The target is the pyocin activator protein PrtN from Pseudoalteromonas: MTTLNLSIPAPILTFEAYAQLTGEKTRDIINAVAVGKLPVYIPPHPPTQNTARVKKYINVLAIYIAAAESANIELNIA

The starting design is an 87-residue minibinder: SSTTYTLTLFPDPEGNTWTIQLSVRGEGADEEEEQEAILEALFRFLSHIRPKRILEQFAELLRQLPNLSERARRIKERVEEFIRELS

The predicted pose of the binder on its target:
Amino acid sequence: MTTLNLSIPAPILTFEAYAQLTGEKTRDIINAVAVGKLPVYIPPHPPTQNTARVKKYINVLAIYIAAAESANIELNIA
Amino acid sequence: SSTTYTLTLFPDPEGNTWTIQLSVRGEGADEEEEQEAILEALFRFLSHIRPKRILEQFAELLRQLPNLSERARRIKERVEEFIRELS
């Protein structure tokens, strides 16, 4: 059995951190989220808070899952 | 009979990074073939995500490997070209 290890960022990132990871501009990440091209994590928030102002993050774990499926790789989380 | 690729995510307790481990499982008689398969699978995985910083780490690892087979050398070249296209 052969293995290879790499370090990756934690699977929930701000839009800016995700843009830095991919080498894209933050504006492009914001646009991709707006058109539904990137999965979003919305943290728990009070029901009385203005939902338009809730900070959102990139759900990078969902992206890892999709990439593994596309590459025909079984994904485990230890 | 088929080759299985497993990607395992190991959370860091400190929460800033995770380690991914890609493993190939099969009745591979040839370590070189297993190495080539894992490099190809890892590149396929990373190219879907396009994580430039991680791809640069992968390219550096590939540059440090001695005695690459011809197929492994071609994977290295594809990775380096892909990184250039991301800039």

The site combines two target strands, T2 to P9 and E74 to I77, with a largely hydrophobic helical surface that includes L21, I63, Y64 and A67. The binder's first strand pairs with the target around E74 and N76, and its second runs along T2 to I8. Two binder helices and the loop between them cover the neighboring side chains. All structures and binding effects described here are computed, and none has been measured in a laboratory.

Each design is built from the running best and compared with it, beginning with the starting sequence.

What happens with W to F at position 18? On the binder's second strand, W18 makes a backbone hydrogen bond with target I8 and rests against I8 and P11.

Prediction: The design ranks about level, and W18 stays. The modelled complex is too uncertain to show whether the smaller ring keeps those contacts.

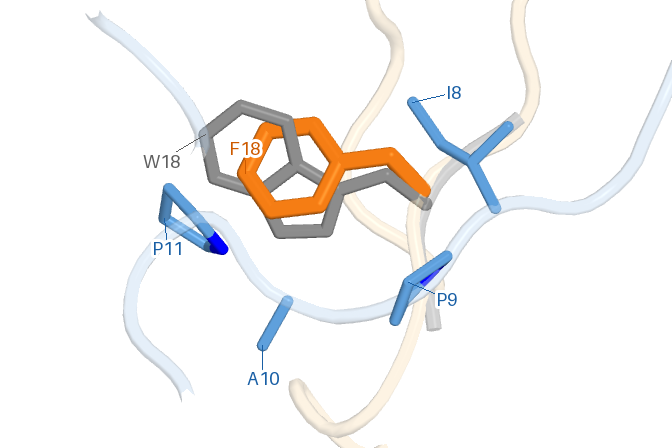
W to F at position 18 near target I8, P9, A10 and P11, with the old side chain in gray, the new one in orange and target residues in blue. Only one of the repeated predictions is pictured each time, with dashes for its possible hydrogen bonds; some don't hold up in repeat predictions, and the text doesn't count them.

How does S to I at position 23 fare? Binder S23, farther along the same strand, lies against target M1.

Prediction: Predicted binding is weaker, so serine is kept. No reliable placement of the binder emerges, which leaves the cost of this larger, hydrophobic side chain unexplained.

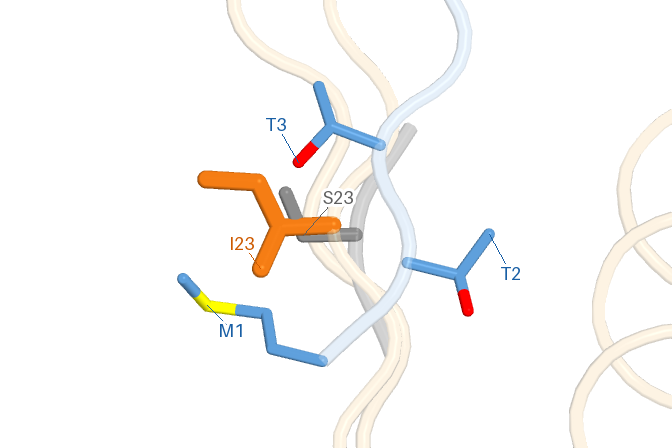
S to I at position 23 beside target M1, T2 and T3.

What about I to L at position 49? In the binder's first helix, I49 contacts target I63, Y64 and A67.

Prediction: The ranking hardly moves, and the running best is unchanged. The position of the binder is uncertain here, so leucine's contacts cannot be read.

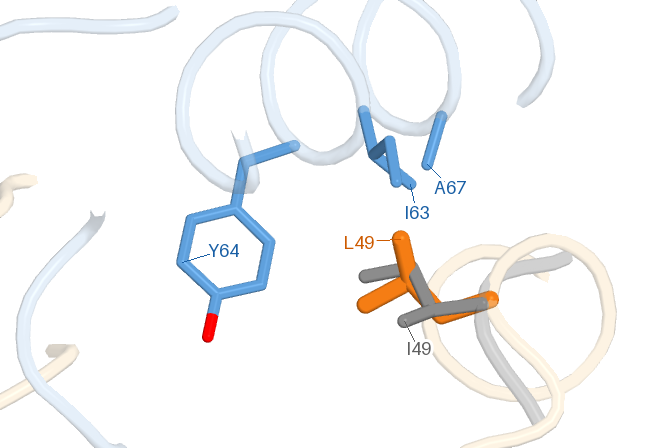
I to L at position 49, facing target I63, Y64 and A67.

What comes of pairing G to A at position 15 with Q to R at position 21? Binder G15, in a loop, only grazes target A10. Binder Q21 lies against target T3 and N5 and hydrogen-bonds to N5.

Prediction: Predicted affinity is about the same, and neither replacement is kept. The alanine has no lasting target contact, while the arginine retains only T3. Binder I54 also loses target P9. The hydrogen bond to N5 may be dispensable, although the two replacements could be offsetting each other.

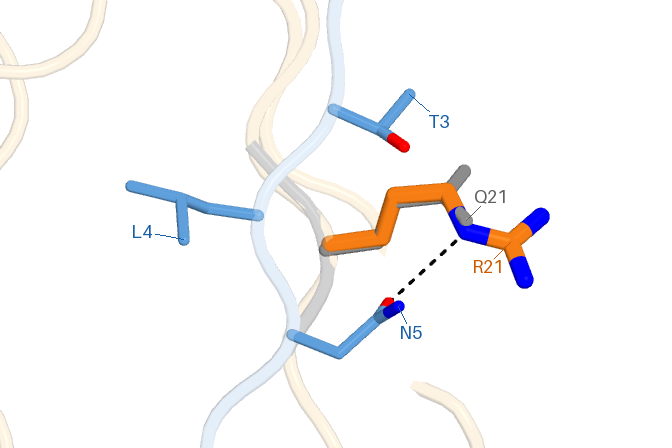
Q to R at position 21 beside target T3, L4 and N5.

What does L to M at position 65 do? L65 sits in a binder loop and makes no consistent contact with the target.

Prediction: This design ranks higher and becomes the running best. Methionine also stays clear of the target, but binder Q57 now leans on target S7. The flexible side chain might let the binder's second helix settle differently, though any such effect is indirect.

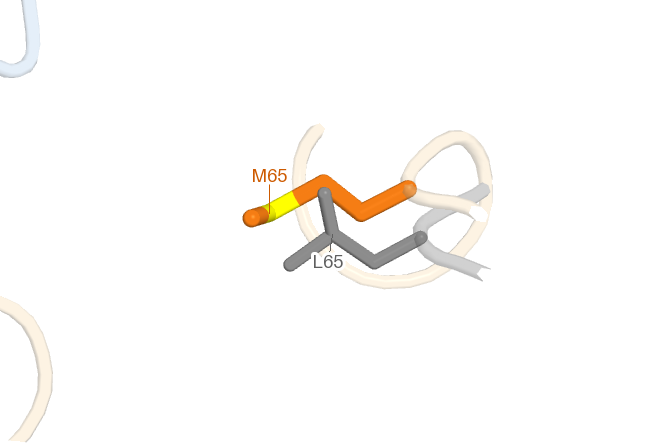
L to M at position 65, with no target residue close enough to be drawn.

How does the first strand respond to L to V at position 7? Binder L7 forms backbone hydrogen bonds with target E74 and N76, and its side chain meets L75.

Prediction: The replacement is predicted to weaken binding and is dropped. There is no dependable model of the complex. Valine generally suits strands, but it may be too short to reach target L75 as leucine does.

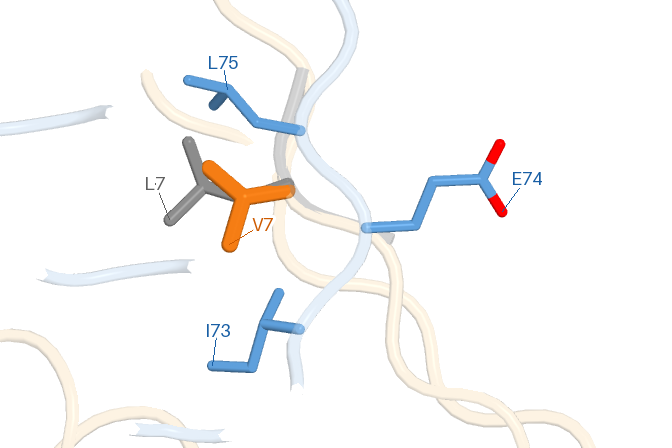
L to V at position 7 near target I73, E74 and L75.

What follows from L to E at position 22 together with F to L at position 58? Binder L22 pairs its backbone with target L4 and contacts I73. Binder F58, in the second helix, just brushes target L4 and L6.

Prediction: The pair ranks lower and is set aside, with the binding arrangement left in doubt. A charge among hydrophobic side chains could be costly, as could the space left by removing a ring. This design cannot separate the two.

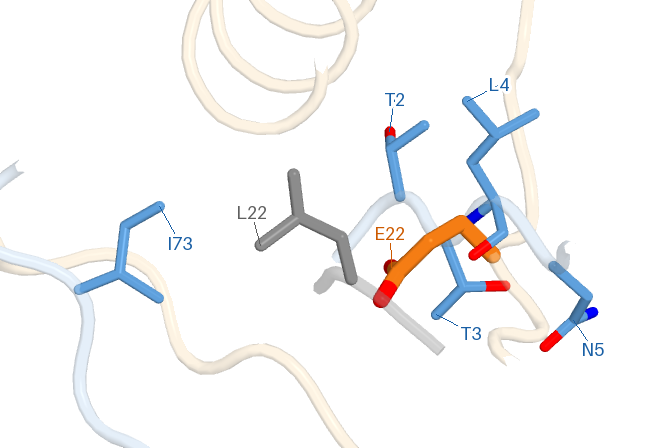
L to E at position 22, laid onto the earlier design's pose near target T2, T3, L4, N5 and I73.

What is the effect of E to N at position 31? E31, in the binder's first helix, has only glancing contact with target T2.

Prediction: Predicted affinity decreases, and glutamate stays. The binder has no well-defined placement, and so faint an original contact explains little. Asparagine removes a charge and is less suited to helices, either of which might matter.

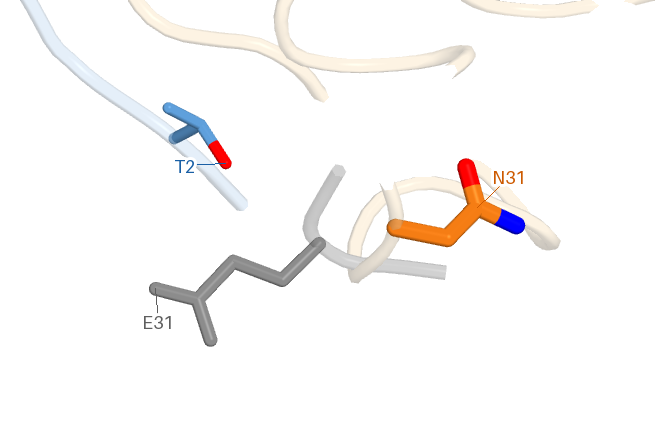
E to N at position 31, laid onto the earlier design's pose beside target T2.

How does P to I at position 51 compare? P51 lies in the loop between the binder's helices and touches target L21.

Prediction: Predicted binding is stronger, and I51 joins the running best. Isoleucine keeps target L21 and also reaches target Y18, while binder L42 loses target L4 and binder I54 loses target L21. A longer hydrophobic side chain plausibly covers this helical patch better, and removing proline may also relax the loop.

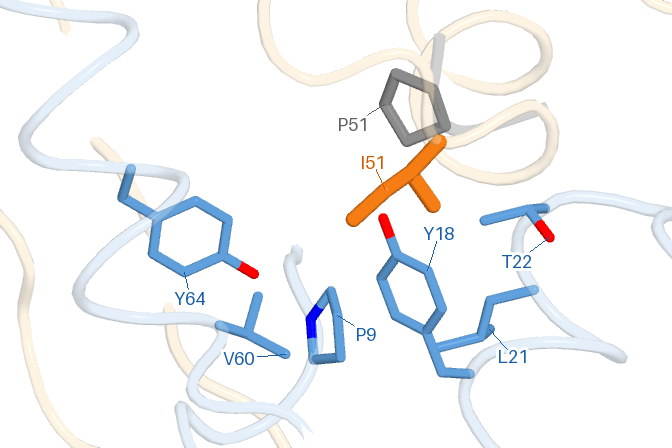
P to I at position 51 among target P9, Y18, L21, T22, V60 and Y64.

What if Y to E at position 5 comes with G to D at position 26? Binder Y5 rests on target I73 and makes a backbone hydrogen bond with E74. Binder G26, on the second strand, has no regular target partner.

Prediction: The design ranks higher, and both replacements are carried forward. The glutamate keeps the backbone bond but gives up I73, and the aspartate makes no lasting contact. Binder R25 gains target M1 and binder H48 gains target A71, while binder L9, L22 and R44 lose their packing on target I77, I73 and A71, respectively. These mixed shifts offer no clear explanation, and neither replacement can be credited alone.

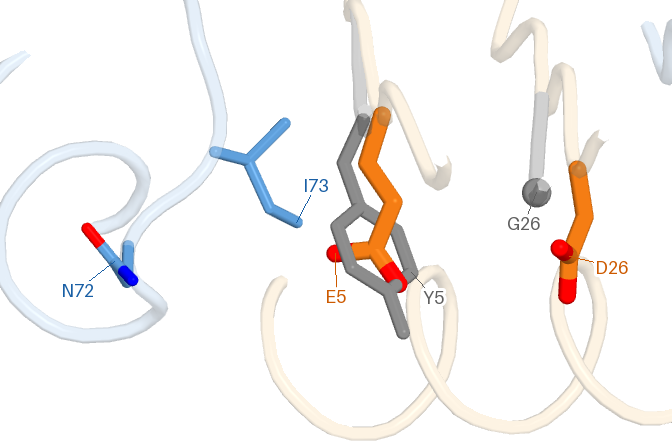
Y to E at position 5 and G to D at position 26, shown with target N72 and I73.

What happens with I to F at position 38? From the binder's first helix, I38 presses against target T2, T3 and L4.

Prediction: Predicted affinity decreases sharply, so isoleucine remains. Phenylalanine touches the same target residues, and binder E5 and L22 even gain contact with target I73. The contacts do not account for the drop, but a rigid ring may fit poorly between the helix and the target strand.

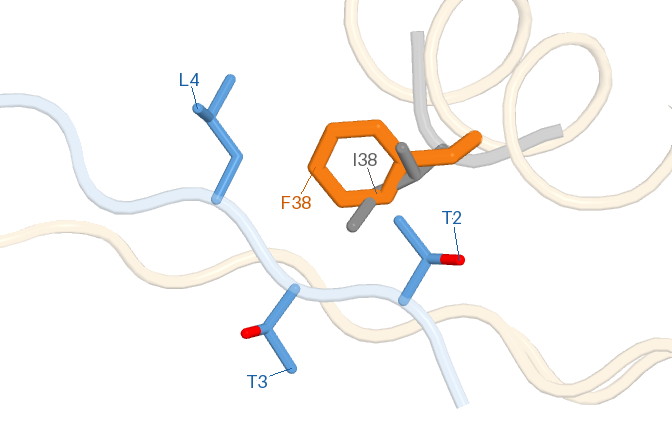
I to F at position 38 against target T2, T3 and L4.

How do D to A at position 12 and E to Q at position 34 fare together? Binder D12, in a loop, skims target S7. Binder E34, in the first helix, lies against target M1 and hydrogen-bonds to T2 and to the backbone of both M1 and T2.

Prediction: Together they are predicted to weaken binding, and neither is kept. The alanine has no stable contact, and the glutamine retains only a hydrogen bond to T2. A carboxylate may hold the start of the target chain better than a neutral amide, though the replacement at position 12 could also contribute.

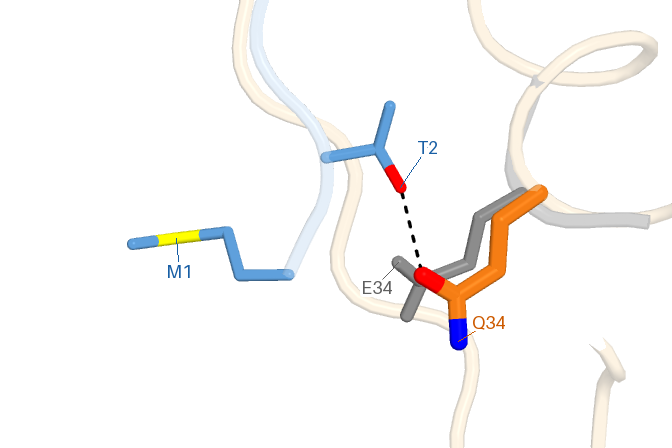
E to Q at position 34 beside target M1 and T2.

What about T to I at position 17 with W to L at position 18? Binder T17 lightly touches target S7, I8 and A10. Binder W18 pairs its backbone with target I8 and covers I8, A10 and P11.

Prediction: The design ranks much lower and is discarded. The isoleucine remains peripheral, now also grazing target P9. The leucine keeps the backbone bond, I8 and P11, but trades target A10 for Y64. Binder T19 loses target N5, and binder I49 loses target I63. Since phenylalanine at position 18 ranks level in the starting design, an aromatic ring may be what matters, but the replacement at position 17 prevents a firm conclusion.

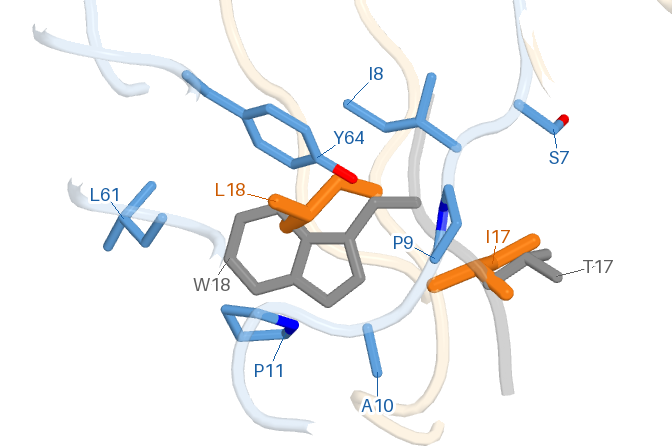
T to I at position 17 and W to L at position 18 near target S7 to P11, L61 and Y64.

What does Q to R at position 21 do on its own? In the running best, binder Q21 touches target N5 and hydrogen-bonds to it.

Prediction: Predicted binding is essentially unchanged, and glutamine stays. Arginine keeps both interactions with N5 and adds target T3, while binder L9 regains target I77. This position appears to accept either long polar side chain.

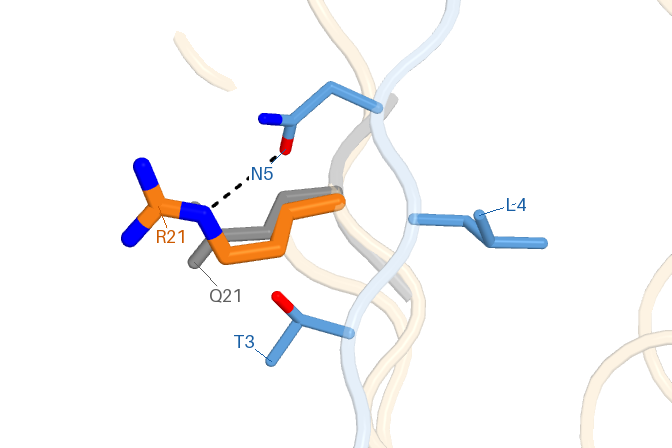
Q to R at position 21 alongside target T3, L4 and N5.

How does I to L at position 49 fare in the current running best? Binder I49 still contacts target I63, Y64 and A67.

Prediction: Predicted affinity increases, and L49 is carried forward. Leucine meets the same target residues. Binder L7 gains target I73 and binder R44 regains target A71, while binder F45 loses target Y64. Leucine's different branching and preference for helices may seat this helix better. The same replacement is neutral in the starting design, so any benefit seems to depend on the intervening changes, perhaps nearby I51.

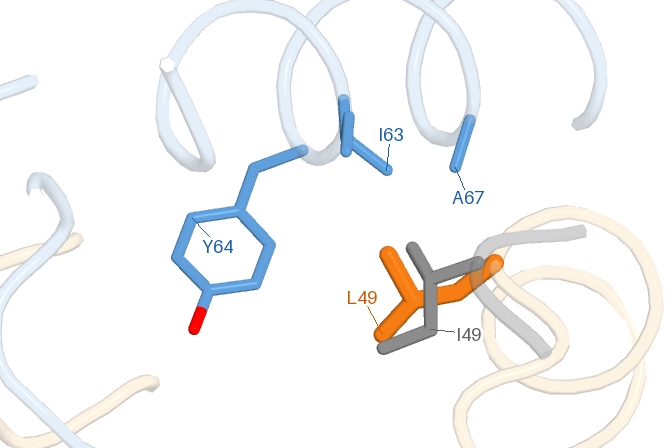
I to L at position 49 against target I63, Y64 and A67.

With L49 in place, what comes of I to F at position 38? Binder I38 again lies against target T2, T3 and L4.

Prediction: Predicted binding is far weaker, and the running best stands. The ring keeps those partners. Binder T8 gains target N76, and binder L9 and I54 gain target Y64. However, the first helix loses packing at E34, L42 and R44, against target T2, L6 and A71, respectively. A large drop in both backgrounds suggests that the ring is too bulky here.

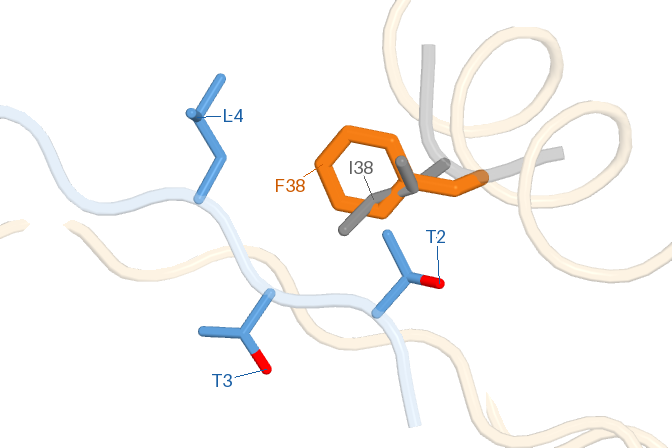
I to F at position 38 next to target T2, T3 and L4.

What results from L to V at position 9 with G to M at position 15? Binder L9 touches target I8 and forms backbone hydrogen bonds with N76 and A78. Binder G15 has no persistent target contact.

Prediction: This design ranks lower, and both replacements are dropped. Valine keeps the backbone bonds but no longer reaches I8, methionine finds no steady partner, and binder E34 loses its packing on target T2. The shorter side chain may leave a gap, or the loop may miss glycine's flexibility.

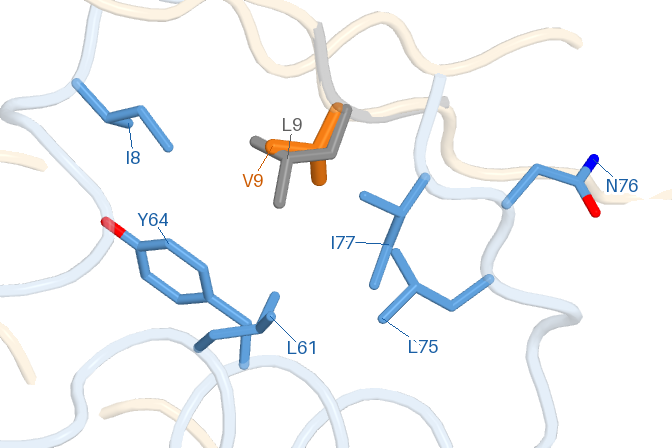
L to V at position 9 among target I8, L61, Y64, L75, N76 and I77.

The best design overall carries Y to E at position 5, G to D at position 26, I to L at position 49, P to I at position 51 and L to M at position 65. It ranks far higher than the start, and its interface is predicted with confidence.

Its sequence is: SSTTETLTLFPDPEGNTWTIQLSVRDEGADEEEEQEAILEALFRFLSHLRIKRILEQFAELLRQMPNLSERARRIKERVEEFIRELS

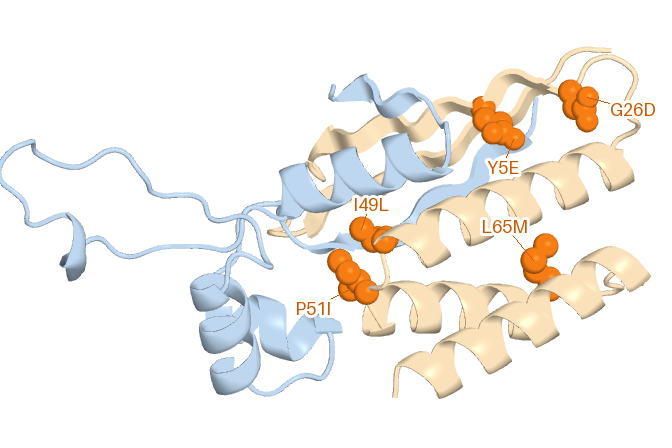
The final complex, with the target in pale blue, the binder in pale orange and side chains that differ from the start as orange spheres.

For this target, the predictions favor strand pairing backed by well-fitted hydrophobic side chains. Binder L7 and L9 pair with target E74, N76 and A78, while binder W18, I20, L22 and V24 pair with target I8, L6, L4 and T2. The favored side chains are leucine at positions 7 and 9, an aromatic ring at 18 and isoleucine at 38. Against the target's helical surface, binder F45, H48 and L49 surround A67, and binder I51 covers L21.

Among the binder's polar positions, the predictions favor keeping S23, E31 and E34, and accept glutamine or arginine at 21. They also favor M65 and the pairing of E5 with D26, for reasons the contacts leave unclear.

The clearest thing to avoid is phenylalanine at binder position 38, followed by valine at 7, isoleucine at 23 and asparagine at 31. Designs with glutamate at 22, glutamine at 34, valine at 9 or leucine at 18 also have weaker predicted binding, although each carries a second replacement that may share the responsibility.